Designing a nanobody against the PKD domain of polycystin-1

An exposed isoleucine marks the middle of this site on the PKD domain of human polycystin-1. It lies in a β-strand and offers a binder both a backbone to hydrogen-bond with and a branched, nonpolar side chain to cover. All structures and outcomes described here are computational predictions, not experimental measurements.

Target sequence: LRATPSPEARVLQGVLVRYSPVVEAGSDMVFRWTINDKQSLTFQNVVFNVIYQSAAVFKLSLTASNHVSNVTVNYNVTVERMNRMQ

Starting nanobody: EVQLVESGGGVVQPGRSLRLSCAASGFTFSDYSMHWVRQAPGKGLEWIGNIWSGGSTNYNPSLKSLVTISRDDSTNTLYLQMNSLRAEDTAIYYCARSATASYSYYDIDYWGKGTLVTVSS

Numbering is sequential along each chain, with no antibody scheme applied.

The isoleucine is target I51. The nanobody's CDR3 loop runs alongside it, with binder S104, Y106 and I108 making backbone hydrogen bonds to target Q53, I51 and N49, respectively. From the binder framework, V37, L45 and W111 gather around target L16, while W47 covers target G14, I51 and Q53. Each design mutates the incumbent, the best nanobody so far, and is compared with it.

1. A99V and Y103S alter two CDR3 residues that only graze target L41 and Q53, respectively. The calculation disfavors the pair, and the start remains the incumbent. No reliable binding arrangement emerges, so contacts cannot explain the loss, and neither mutation can be singled out.

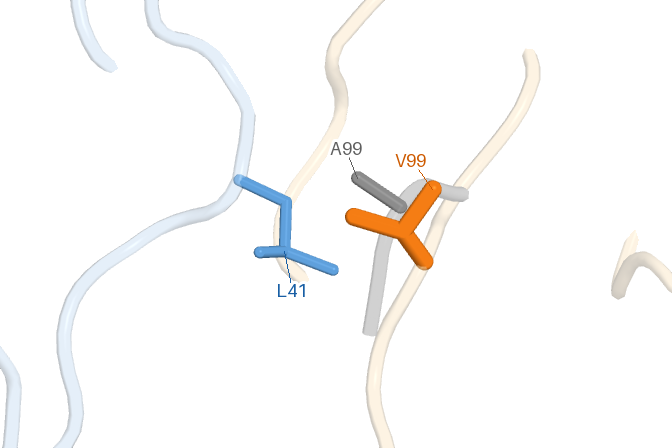
A99V beside target L41, with the old side chain gray, the new one orange and the target residue blue. Dashes in these pictures mark polar contacts in a single prediction; the text follows the consensus of the predictions, so the two can differ.

2. D107V replaces a CDR3 aspartate that rests against target F48. This design is favored and becomes the incumbent. Valine keeps the contact, although binder Y105 leaves target V50. A nonpolar side chain probably suits the phenyl ring better than a carboxylate, which is costly to strip of water.

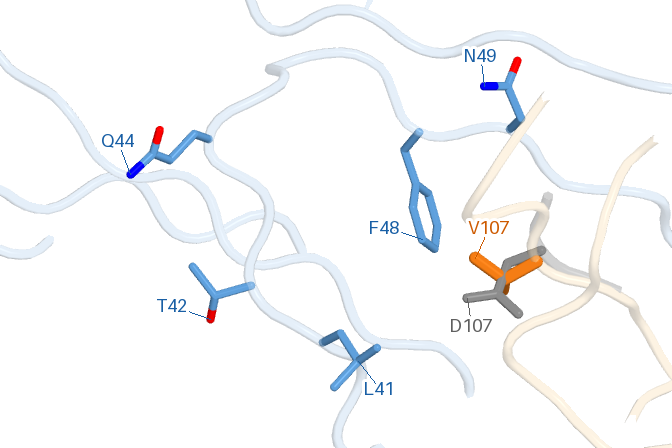
D107V among target L41, F48 and N49.

3. S104G removes a side chain that touches target F58, at a position whose backbone now bonds to target Q53 and S54. It is disfavored and dropped. Both bonds survive, but the F58 contact goes, and binder I108 stops packing against target N49. Lost packing or glycine's flexibility may outweigh contacts gained elsewhere.

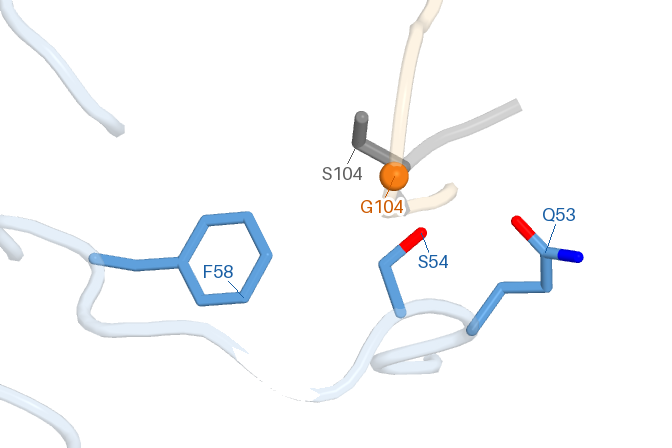
S104G with target Q53, S54 and F58.

4. Y105T shrinks a CDR3 residue lying against target I35, Y52 and F58. The calculation favors the incumbent. Threonine reaches all three and adds target V50, so the list of partners does not explain the result. A broad ring may simply fill this hydrophobic patch better.

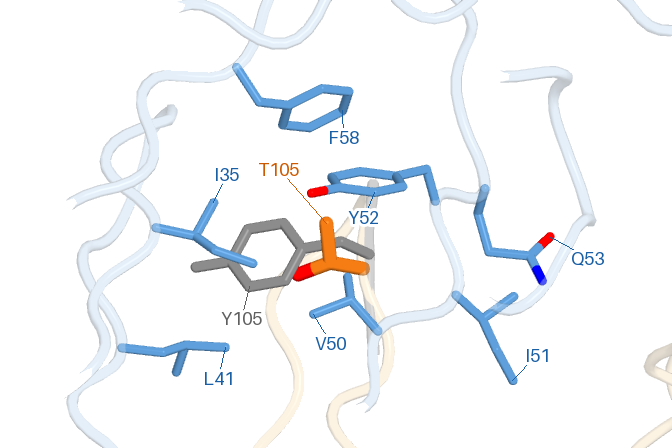
Y105T among target I35, V50, Y52 and F58.

5. D109S takes the charge off a CDR3 residue touching target F43. The calculation is essentially indifferent, and the incumbent stays. Serine holds the same contact, suggesting that the carboxylate matters little here.

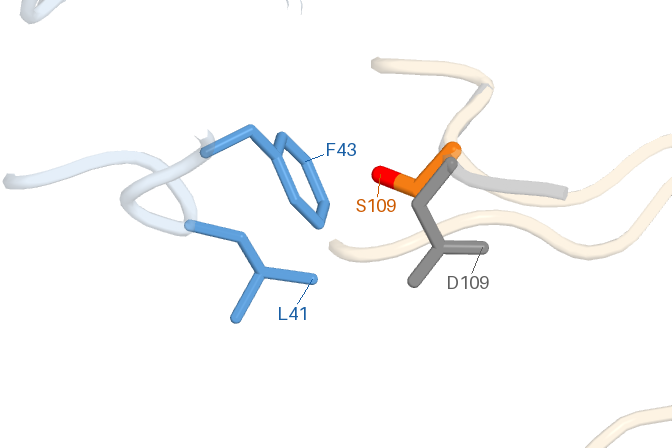
D109S near target L41 and F43.

6. I108S puts a small polar residue where isoleucine both packs against target N49 and bonds to its backbone. The design is strongly disfavored and discarded. The nanobody can no longer be placed with confidence. Serine could make the same backbone bond, so the likely loss is a nonpolar, β-branched side chain that supports strand pairing.

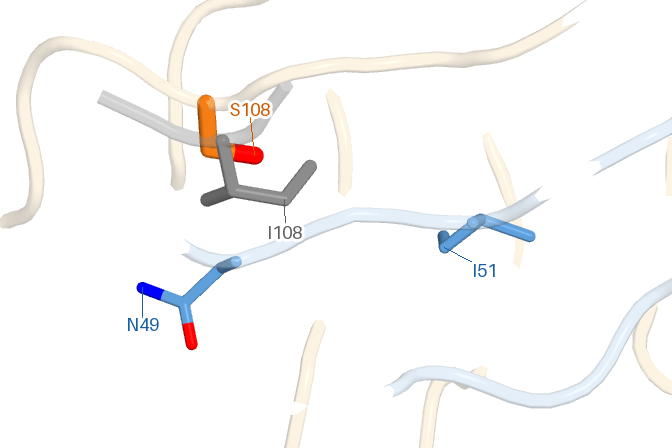
I108S with target N49 and I51.

7. D109W puts a large aromatic in place of the aspartate beside target F43. It is neither favored nor disfavored, and D109 is retained. Tryptophan spans target L41 and F43, while binder I108 loses its packing against target N49. Wider coverage here brings no net predicted benefit.

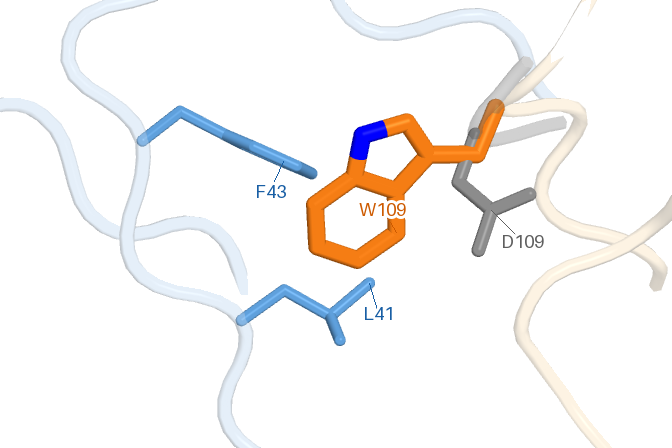
D109W near target L41 and F43.

8. S104G returns together with I108V. The serine touches target F58 and the isoleucine target N49, and both make backbone bonds. Slightly favored by the calculation, the pair becomes the incumbent. The bonds persist, V108 reaches target I51 as well as N49, and binder L45 gains a backbone bond to target L16. Since S104G alone is disfavored, valine is the likely source of the gain, perhaps by letting the framework settle closer.

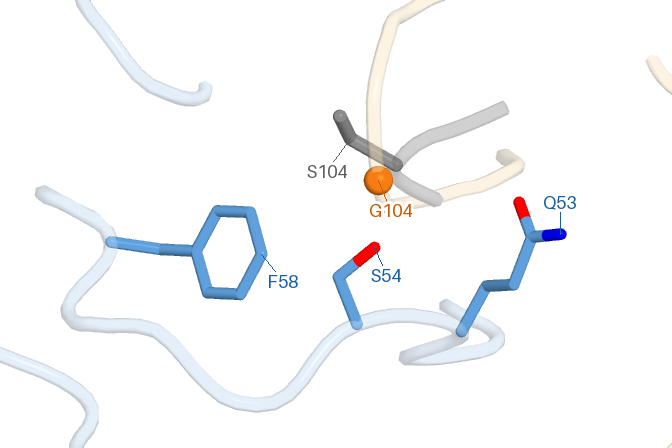
S104G beside target Q53, S54 and F58.

9. G104E adds a long, acidic side chain where glycine meets target Q53 and S54 through backbone alone. The calculation disfavors it, so glycine stays. Glutamate keeps those bonds and touches target F58, but binder L45 and W47 lose their backbone bonds to target L16 and G14. Unlike serine, it may be too large or too charged for this corner.

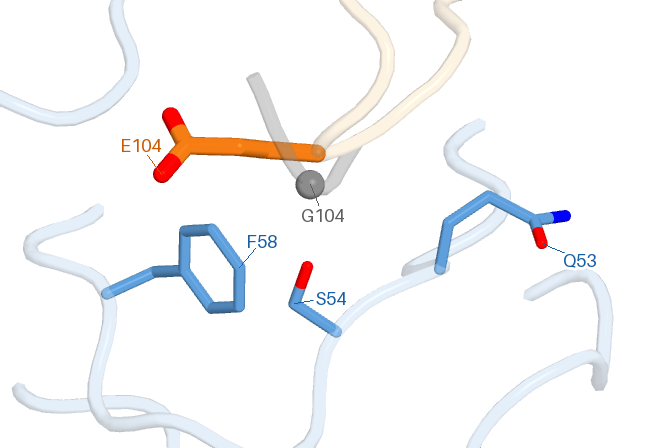
G104E with target Q53, S54 and F58.

10. Y110Q changes the last CDR3 residue, which only brushes target F43. The calculation favors this design, making it the new incumbent. Glutamine has no lasting contact with the target, so the contacts leave the gain unexplained; an effect on loop shape is possible.

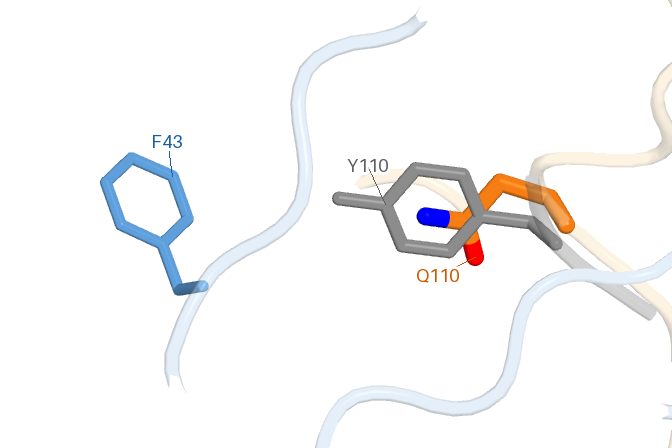
Y110Q near target F43.

11. Y103M exchanges a CDR3 ring that leans on target K38 for a flexible chain. The result is about even, and the incumbent stands. Methionine merely skims target Q39 and F58, while the backbone of binder A101 bonds to target Q39. Such small gains may offset the lost contact.

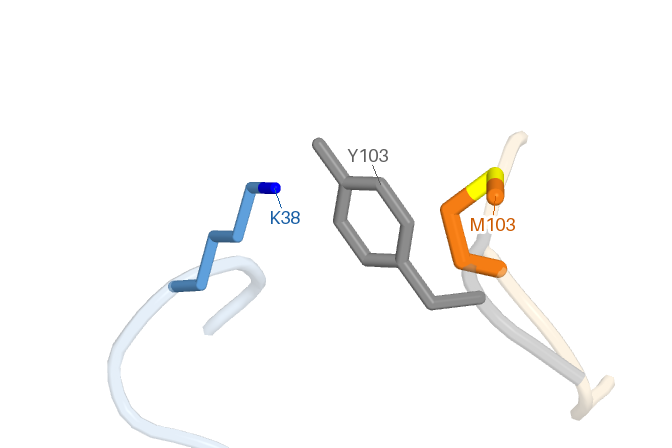
Y103M beside target K38.

12. Y106L and V107A trim neighbors in CDR3. The tyrosine bonds to and packs against both target I51 and Q53, and the valine touches target F48. The pair is heavily disfavored and set aside. With no dependable model of the complex, this design cannot tell us which mutation is responsible.

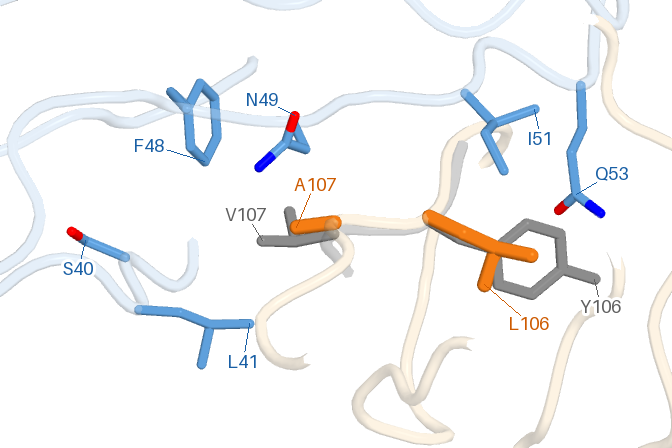
Y106L and V107A among target F48, N49, I51 and Q53.

13. N58S shortens a CDR2 residue in faint contact with target Q53, and V108I enlarges the valine against target N49 and I51. The calculation disfavors the combination, and neither is kept. S58 hydrogen-bonds to target Q53 and I108 retains valine's partners, but the framework's backbone bonds to target G14 and L16 disappear. The extra methyl group may displace the framework, though its effect is not isolated.

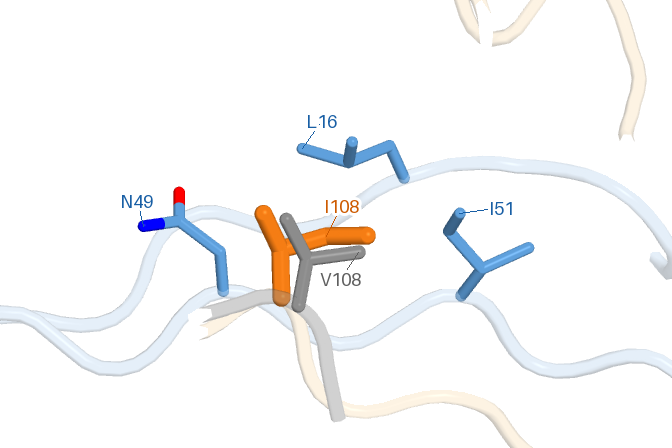
V108I with target L16, N49 and I51.

14. Y106L now comes alone, replacing the ring that lies over target I51 and Q53. It is disfavored by a wide margin, and tyrosine stays. Leucine keeps the backbone bond and still touches Q53, but loses the I51 packing and the hydrogen bond to Q53. Binder H35 also leaves target I51. Tyrosine's combination of ring and hydroxyl seems important, and its loss could suffice to explain design 12.

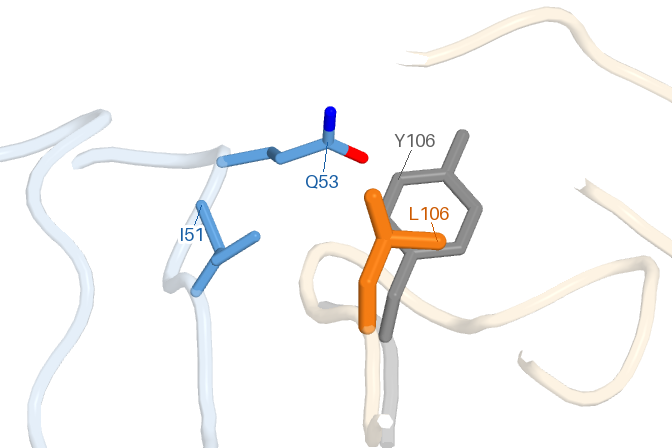
Y106L beside target I51 and Q53.

15. Y103I accompanies V108I, changing the tyrosine on target K38 and the valine on target N49 and I51. The incumbent is favored over this pair. I103 finds no stable partner, and I108 keeps its backbone bond but packs only against I51. The framework bonds to target G14 and L16 vanish as in design 13, which points to the shared V108I without proving it responsible.

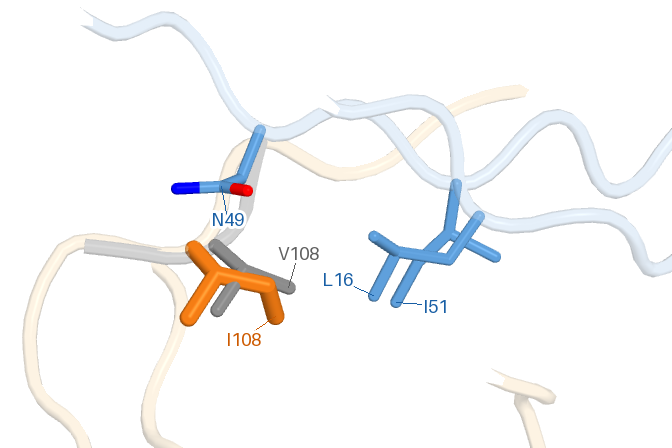
V108I among target L16, N49 and I51.

16. Y103L substitutes an aliphatic side chain for the ring on target K38. The calculation shows no real preference, leaving the incumbent in place. Leucine just grazes target F58, and binder T100 picks up target L41. The K38 contact appears dispensable.

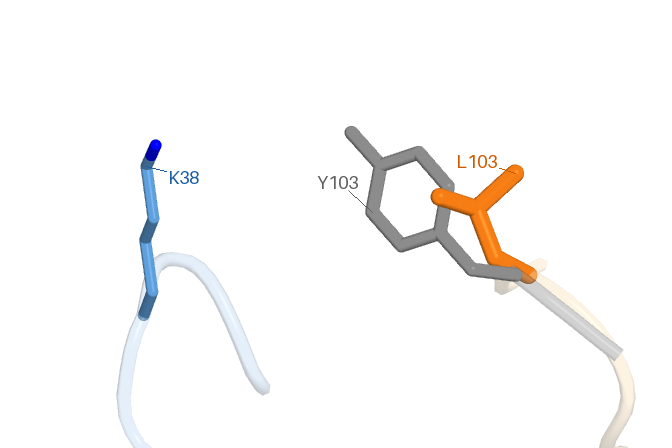
Y103L near target K38.

17. A101D introduces charge at a CDR3 position with no consistent target contact. This design is disfavored, and alanine remains. Aspartate lies against target L41, and binder L45 loses target R18. Placing a carboxylate beside a leucine plausibly costs more than the added contacts return.

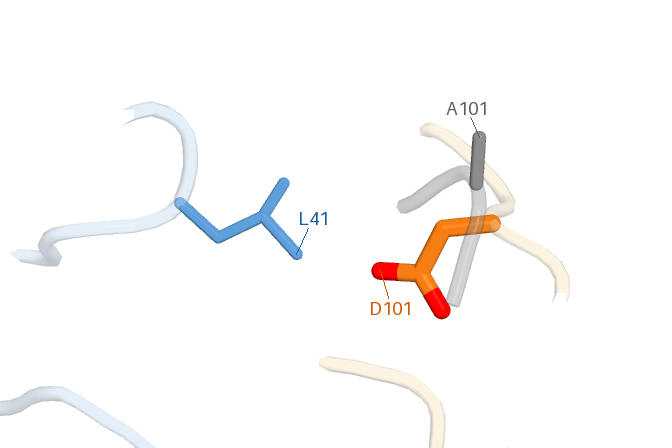
A101D beside target L41.

18. Y103E and V108S replace the tyrosine on target K38 with an acid, and the valine on target N49 and I51 with a small polar residue. The calculation strongly disfavors them, and the incumbent holds. No trustworthy complex is predicted, so there is no evidence of a salt bridge to K38. The result echoes I108S, though glutamate may contribute.

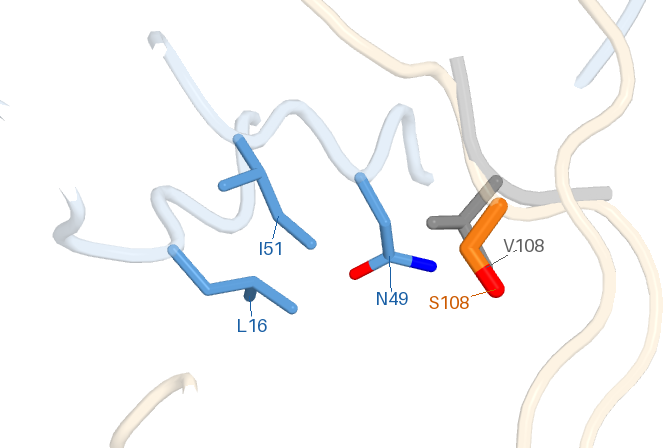
V108S with target L16, N49 and I51.

The best overall is design 10, carrying S104G, D107V, I108V and Y110Q. The calculation strongly favors it over the start, although confidence in its predicted interface is only moderate.

Final nanobody: EVQLVESGGGVVQPGRSLRLSCAASGFTFSDYSMHWVRQAPGKGLEWIGNIWSGGSTNYNPSLKSLVTISRDDSTNTLYLQMNSLRAEDTAIYYCARSATASYGYYVVDQWGKGTLVTVSS

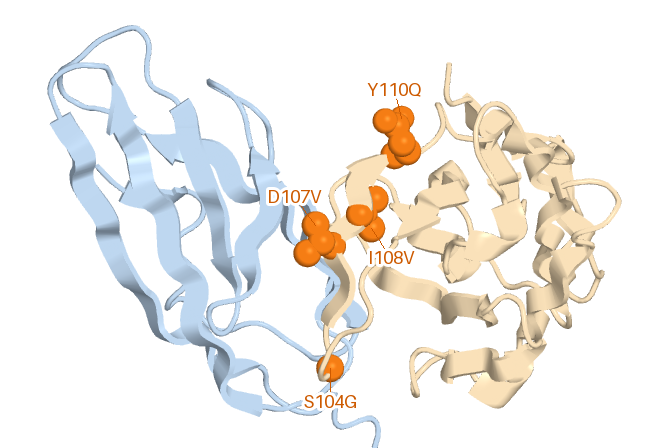
The final complex, with the target pale blue, the binder pale orange and side chains that differ from the start as orange spheres.

What does this target want from a binder? The predictions favor a CDR3 whose backbone pairs with target N49, I51, Q53 and S54 through binder positions 104, 106 and 108. Along that stretch they favor tyrosine at 106 over target I51 and Q53, tyrosine at 105 on the patch around target I35 and F58, and nonpolar valine at 107 against target F48. Position 108 does best with a compact, β-branched hydrophobe, valine apparently edging out isoleucine. In the modelled framework, binder V37, L45 and W111 cover target L16, and W47 covers target G14 and I51.

Binder position 104 is best kept small, with glycine favored only alongside V108. Position 109 tolerates very different side chains, 103 accepts methionine or leucine, and glutamine is favored over tyrosine at 110 for unclear reasons. The predictions argue most strongly against serine at 108 and leucine at 106, and also against threonine at 105 and acidic residues at 101, 104 or 107, where the charge meets a nonpolar target side chain.